Student: The target is molybdenum cofactor guanylyltransferase from Marinomonas: MACSFSGVVLAGGRAQRMDGVEKGLMLYQGKPMIARVAQAMEGLTKSIVLNVNRQFRDYQELGYPLLHDADEYAERGPLSGLWSALSQASCGHLLVAPCDTPNISSAAFAALLEASQSRPEQIHCLASASGIHPLHAIIPVESALLCLTNRLAESSQNSVLGFYRQHGFAELLWHHEDELLNVNYHDQLTRS

The starting binder is a nanobody: QLQLVETGGGLVKPGGSLRLSCVVSGFTVLIFPMAWVRQAPGKELEWVSSILAGLGSTYYEDSVKGRFTISTDNAKNTLYLQMSSLKPEDTAVYYCARRAYILDGLKRQFAHWGQGTQVTVSS

Backbone model:
Amino acid sequence: MACSFSGVVLAGGRAQRMDGVEKGLMLYQGKPMIARVAQAMEGLTKSIVLNVNRQFRDYQELGYPLLHDADEYAERGPLSGLWSALSQASCGHLLVAPCDTPNISSAAFAALLEASQSRPEQIHCLASASGIHPLHAIIPVESALLCLTNRLAESSQNSVLGFYRQHGFAELLWHHEDELLNVNYHDQLTRS
Amino acid sequence: QLQLVETGGGLVKPGGSLRLSCVVSGFTVLIFPMAWVRQAPGKELEWVSSILAGLGSTYYEDSVKGRFTISTDNAKNTLYLQMSSLKPEDTAVYYCARRAYILDGLKRQFAHWGQGTQVTVSS
């Protein structure tokens, strides 16, 4: 049987840039933010890939395989990275996180995996007092890939929650707001 | 275990036709993006055609548009390439593959591919 979980860290969209600088490569407490997020997945998934569309040489130095957006669905916001990752997934379920939450814990990811094991047909994503966090999620690959492919063909809407509602999803309460904090820097002197 | 097995190649005269088949096991051609690629003697791998069967979407390299047709039989989990109006420059080993977007040397756009089937177009 195929393995249960593979992982992806999303860093490919315009929202993952700040003044022409890749957010994922910016240092947070001495490490690239994307590397901190990927490290929190280690031990939980059979594989971890980084979804990036620029600065491949710099990302390659981090030691994870790189995944670029499929040409067929480029420029569809986070849906481009999700489609590309689902189409390349090697396991039945895909663990997803954005690169700009460097405080995310392995415990948060483990909770998503447990929710998936209880209800494997659903997408599960984190929710907190600040709202739904759709890009912290565990996704059933085959059903979600078919659903997302149909949605991309039928609509120009790029809403991640719209896709999740069409497929079926559940929220997993995660009360640790500090782990879900998006980190943004406006310091052009910060380098990875 | 993932397997892709290509058949249907052979020797054909210019202007002739062939139908290539690829029987897939271990994953579903309906769901995953599939492609045909080829490698002529002494040349690099060349993408030929792709299909997203769940959408009915097909894509072709410019030199084969109007001559080649990619399709699937989802019940048999099989990918096809119908080739017509064949030219000597179509001579190559043809592979079916699951489309890849993972960078490996920045040139590879294919994962999980078979042993290939030889197509030779000559007088």

Where do they meet?

Tutor: On a largely helical surface. The binder's CDR1 rests against target W83, S87, V141, E142 and L145, CDR2 reaches T149 and A153, and CDR3 spans F56, L66, H68, E72 and Q88. Numbering is sequential along each chain, not an antibody scheme. All structures and outcomes here are computed rather than measured. Each mutant is compared with the template, the best design so far.

Student: Is P33L/R98E a tighter or a looser binder than the start?

Tutor: Looser, by prediction. In the template, P33 sits against target W83 and S87, and R98 hydrogen-bonds to the backbone of target A89. The mutant cannot be placed reliably, so its contacts and each mutation's share are unknown.

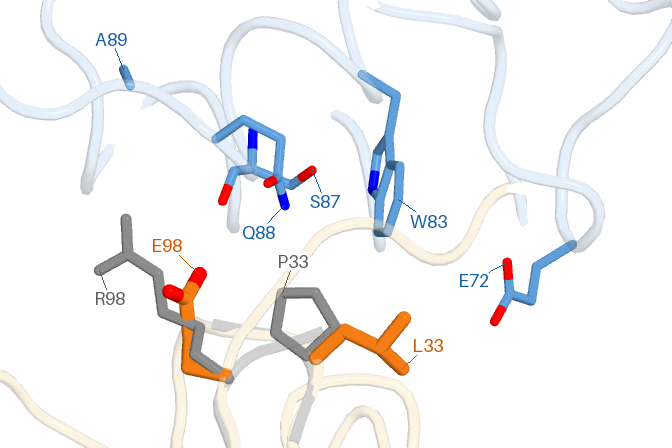
P33L/R98E is laid onto the template's pose, with old side chains gray, new ones orange, and target residues, including W83, S87 and A89, blue. Dashes in these pictures mark polar contacts in a single prediction; the discussion ignores those that don't recur across predictions.

Student: Does G54L disrupt association with the target?

Tutor: No, predicted association is greatly promoted, and this becomes the template. Glycine only grazes target N150, whereas leucine lies against L146 and T149, probably covering nonpolar helix surface that glycine leaves bare. CDR3 contacts around target Q88 also rearrange.

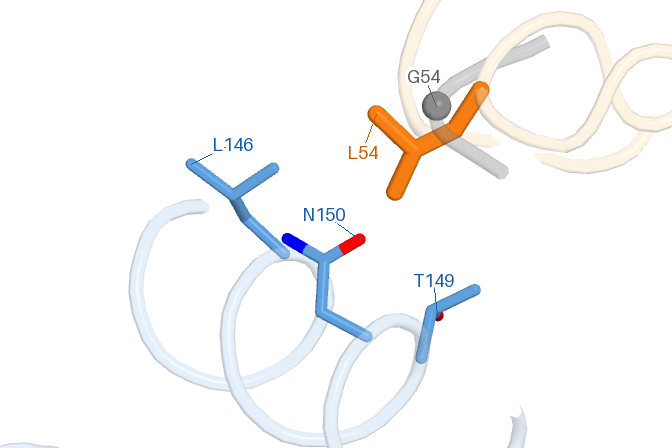
G54L is shown with target L146, T149 and N150.

Student: Would dropping T28S/A100G mean missing a better binder?

Tutor: No, it is predicted to bind about the same, so the template stays. Binder residue 28 keeps its backbone hydrogen bond to target E142 but loses the side-chain one. Binder residue 100 just brushes target Q88 either way.

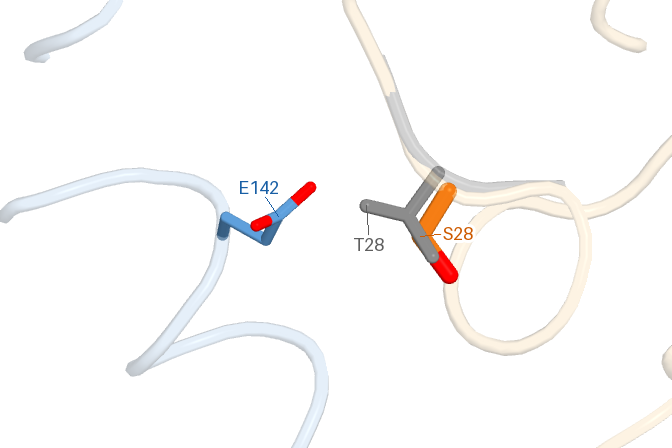
T28S is shown with target E142.

Student: Would I31F/L55H be a gain or a loss for binding?

Tutor: A large predicted loss. The template's I31 contacts target L145 and L146, and its L55 contacts T149 and A153. Rings may fit these patches poorly, but the mutant has no dependable pose to show it.

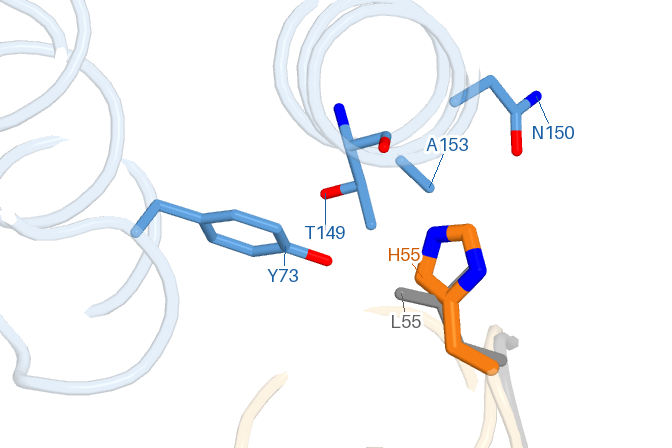
L55H is shown with target Y73, T149 and A153.

Student: Would you keep L52I or drop it?

Tutor: Drop it; predicted binding suffers. Leucine lightly touches target Y73, W83 and T149. Isoleucine settles against W83, while binder R98 stops packing against target Q88. These contacts don't clearly explain the decline.

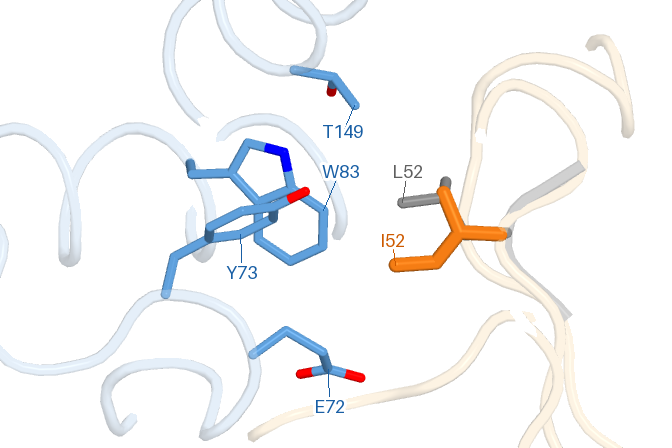
L52I is shown with target Y73, W83 and T149.

Student: Is L55A/F110Y tighter or looser than the template?

Tutor: Looser in the model. Alanine gives up leucine's packing against target T149 and A153 and merely skims Y73. Binder residue 110 has no stable contact in either form, so the shortened side chain at 55 is the likelier cause.

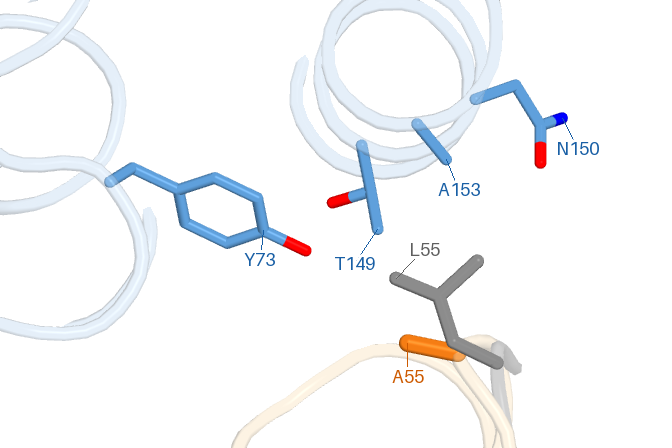
L55A is shown with target Y73, T149 and A153.

Student: Does R99K/D104I disrupt association?

Tutor: No, computed association is promoted, and both mutations join the template. Lysine preserves arginine's salt bridge to target E72. Aspartate grazes target Q60, while isoleucine finds no steady partner. Binder L2 gains contact with target S90, but binder Y101 loses backbone hydrogen bonds to target H68, so the contacts offer no simple explanation.

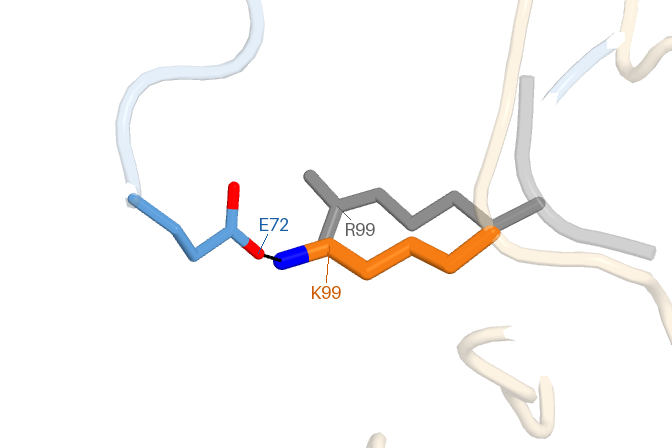
R99K is shown with target E72.

Student: If I drop G26S/A100V, do I miss a better binder?

Tutor: No, drop it; predicted binding declines. Binder residue 26 makes no lasting contact before or after. Alanine at 100 now sits against target S87 and Q88, whereas valine holds only Q88, perhaps because a branched side chain fits awkwardly.

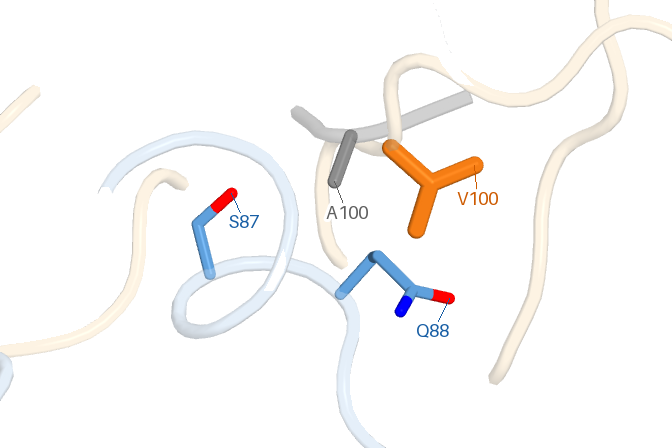
A100V is shown with target S87 and Q88.

Student: Would I31V/A100G be a gain or a loss?

Tutor: A predicted gain, and both are carried forward. Valine retains isoleucine's contacts with target L145 and L146. Glycine gives up alanine's packing, but the backbone of binder K99 now hydrogen-bonds to target Q88, and binder I104 reaches target P65. Glycine may let CDR3 resettle, though A100G brings no gain alongside T28S, so neither mutation earns sole credit.

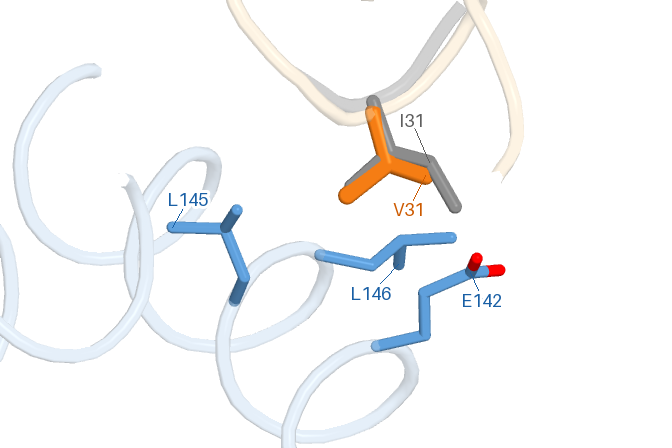
I31V is shown with target E142, L145 and L146.

Student: Would you keep I102M/H112Q or drop it?

Tutor: Drop it; modelled binding suffers. Methionine packs against target V49, P65, L66 and L67, where isoleucine makes only glancing contact. But glutamine loses histidine's hydrogen bond to the target Q88 backbone and its contact with S90. Those and other lost contacts may outweigh the added packing.

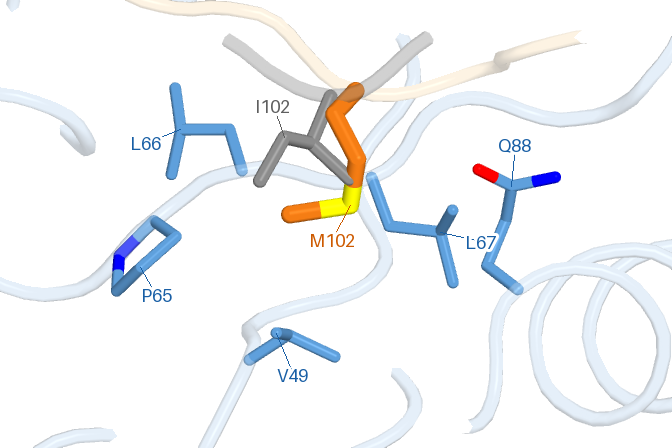
I102M is shown with target V49, P65, L66 and L67.

Student: Does R108P make a tighter or a looser binder?

Tutor: Looser, as computed. Neither residue contacts the target steadily, yet binder Y101 and H112 lose their hydrogen bonds to target H68 and Q88. Proline restricts the backbone and may reshape CDR3.

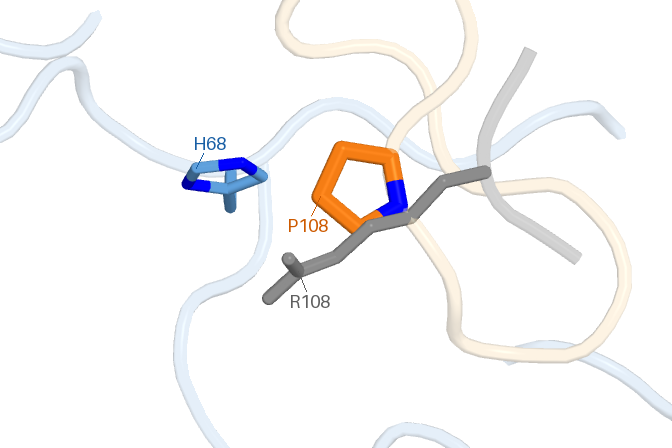
R108P is shown with target H68.

Student: Does V31W disrupt association?

Tutor: Yes, predicted association is severely disrupted. Valine fits against target L145 and L146, while the mutant has no trustworthy placement. Tryptophan is probably too bulky, which agrees with the mutant carrying I31F.

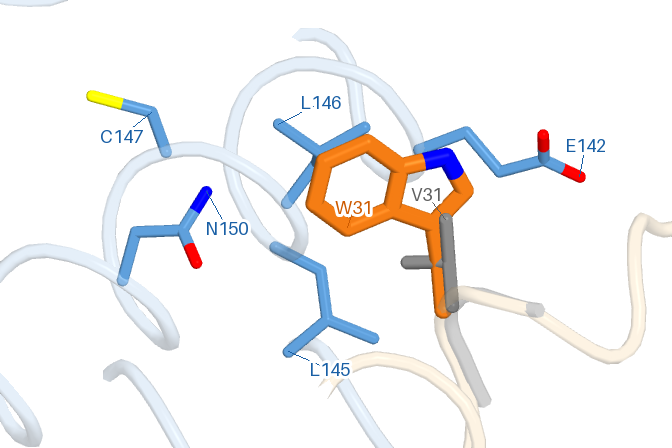
V31W is laid onto the template's pose beside target E142, L145 and L146.

Student: Would leaving out F32Q/G100E mean missing a better binder?

Tutor: No, predicted binding falls sharply. Phenylalanine lies across target S87, V141, E142 and L145; glutamine keeps only S87, adding a hydrogen bond to its backbone. Glutamate, like glycine, scarcely touches the target. The binder shifts, and its T28 loses its bonds to target E142. Lost nonpolar packing is a plausible cause, but the new charge may contribute.

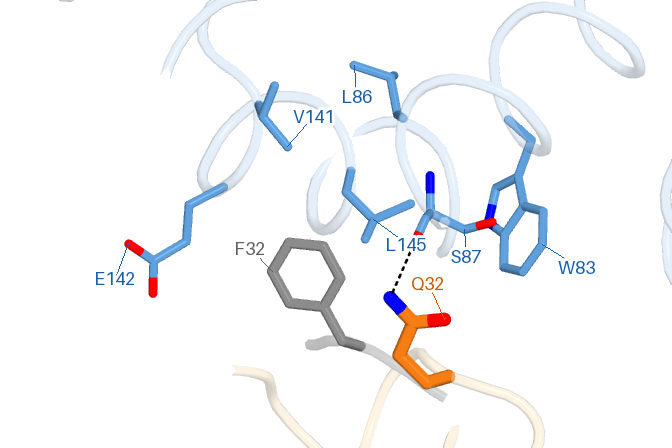
F32Q is shown with target S87, V141, E142 and L145.

Student: Is V31G/L106F a gain or a loss?

Tutor: A large loss in the predictions. Glycine hardly reaches target L145 and L146, which valine covers. Leucine at 106 spans target F56, R57 and Q60, while phenylalanine keeps only R57. Both patches lose packing, so either could be responsible.

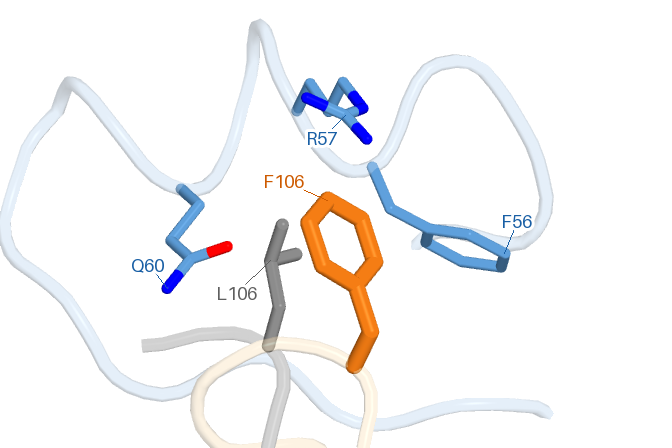
L106F is shown with target F56, R57 and Q60.

Student: Would you keep L54Y or drop it?

Tutor: Drop it; binding is expected to suffer. Tyrosine retains leucine's contact with target L146 but trades T149 for N150, and binder Y101 loses hold of target H68. Leucine's shape seems to suit this helix better than a long ring with a polar tip.

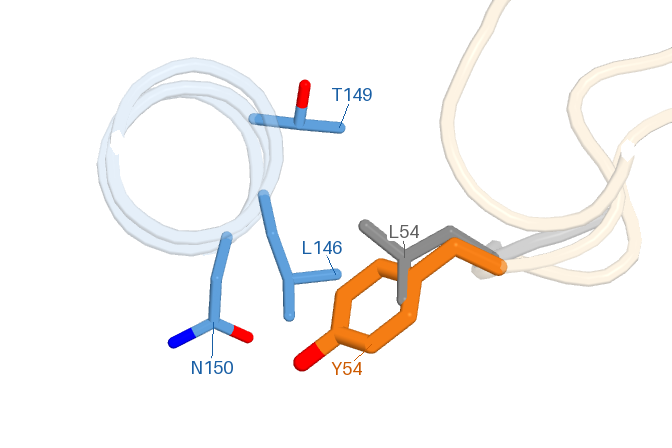
L54Y is shown with target L146, T149 and N150.

Student: Is P33F/G100E tighter or looser than the template?

Tutor: Far looser, by prediction. Phenylalanine adds target E72 to proline's contact with W83, and glutamate presses against target Q88, which glycine only brushes. However, binder F32 loses target V141, and binder R98 and Y101 each lose a side-chain hydrogen bond, though Y101 gains backbone ones. The added bulk may displace neighbours, but neither mutation is tested alone.

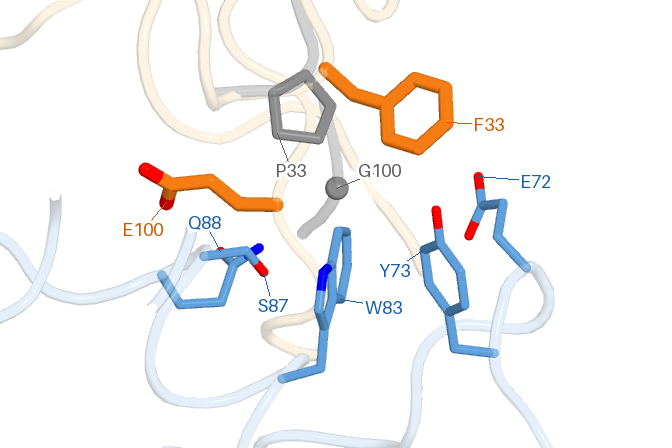
P33F/G100E is shown with target E72, W83 and Q88.

Student: Which design is best overall?

Tutor: The one carrying I31V/G54L/R99K/A100G/D104I. It is predicted to bind far better than the start, with a confidently modelled interface. Its sequence is: QLQLVETGGGLVKPGGSLRLSCVVSGFTVLVFPMAWVRQAPGKELEWVSSILALLGSTYYEDSVKGRFTISTDNAKNTLYLQMSSLKPEDTAVYYCARKGYILIGLKRQFAHWGQGTQVTVSS

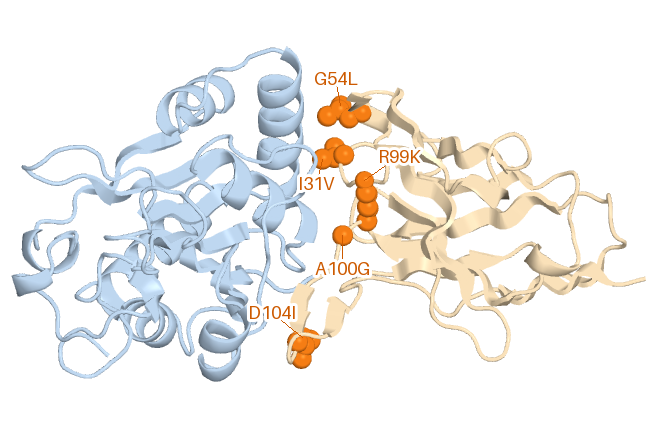
The whole final complex shows the target in pale blue and the binder in pale orange, with side chains that differ from the start as orange spheres.

Student: What does this target want from a binder?

Tutor: The predictions favor moderately sized aliphatic side chains along the target helix from L145 to A153: binder V31, L54 and L55. Leucine at 54 is the only improvement traced to a single mutation. Nearby, binder F32 covers target V141 and L145, P33 meets target W83, and T28 hydrogen-bonds to target E142.

In CDR3, the favored design has a positive charge at 99 facing target E72, and glycine at 100. Binder R98 and H112 hydrogen-bond to the target backbone from S87 to A89, Y101 engages target H68, and the nonpolar L103, I104 and L106 cover the patch around target F56, P65 and L66.

The predictions disfavor tryptophan at binder position 31, isoleucine at 52, tyrosine at 54 and proline at 108. Paired mutations suggest, less firmly, avoiding larger residues at 33 or 100, a polar one at 32, a ring at 106, and cutting 31 back to glycine or 55 to alanine.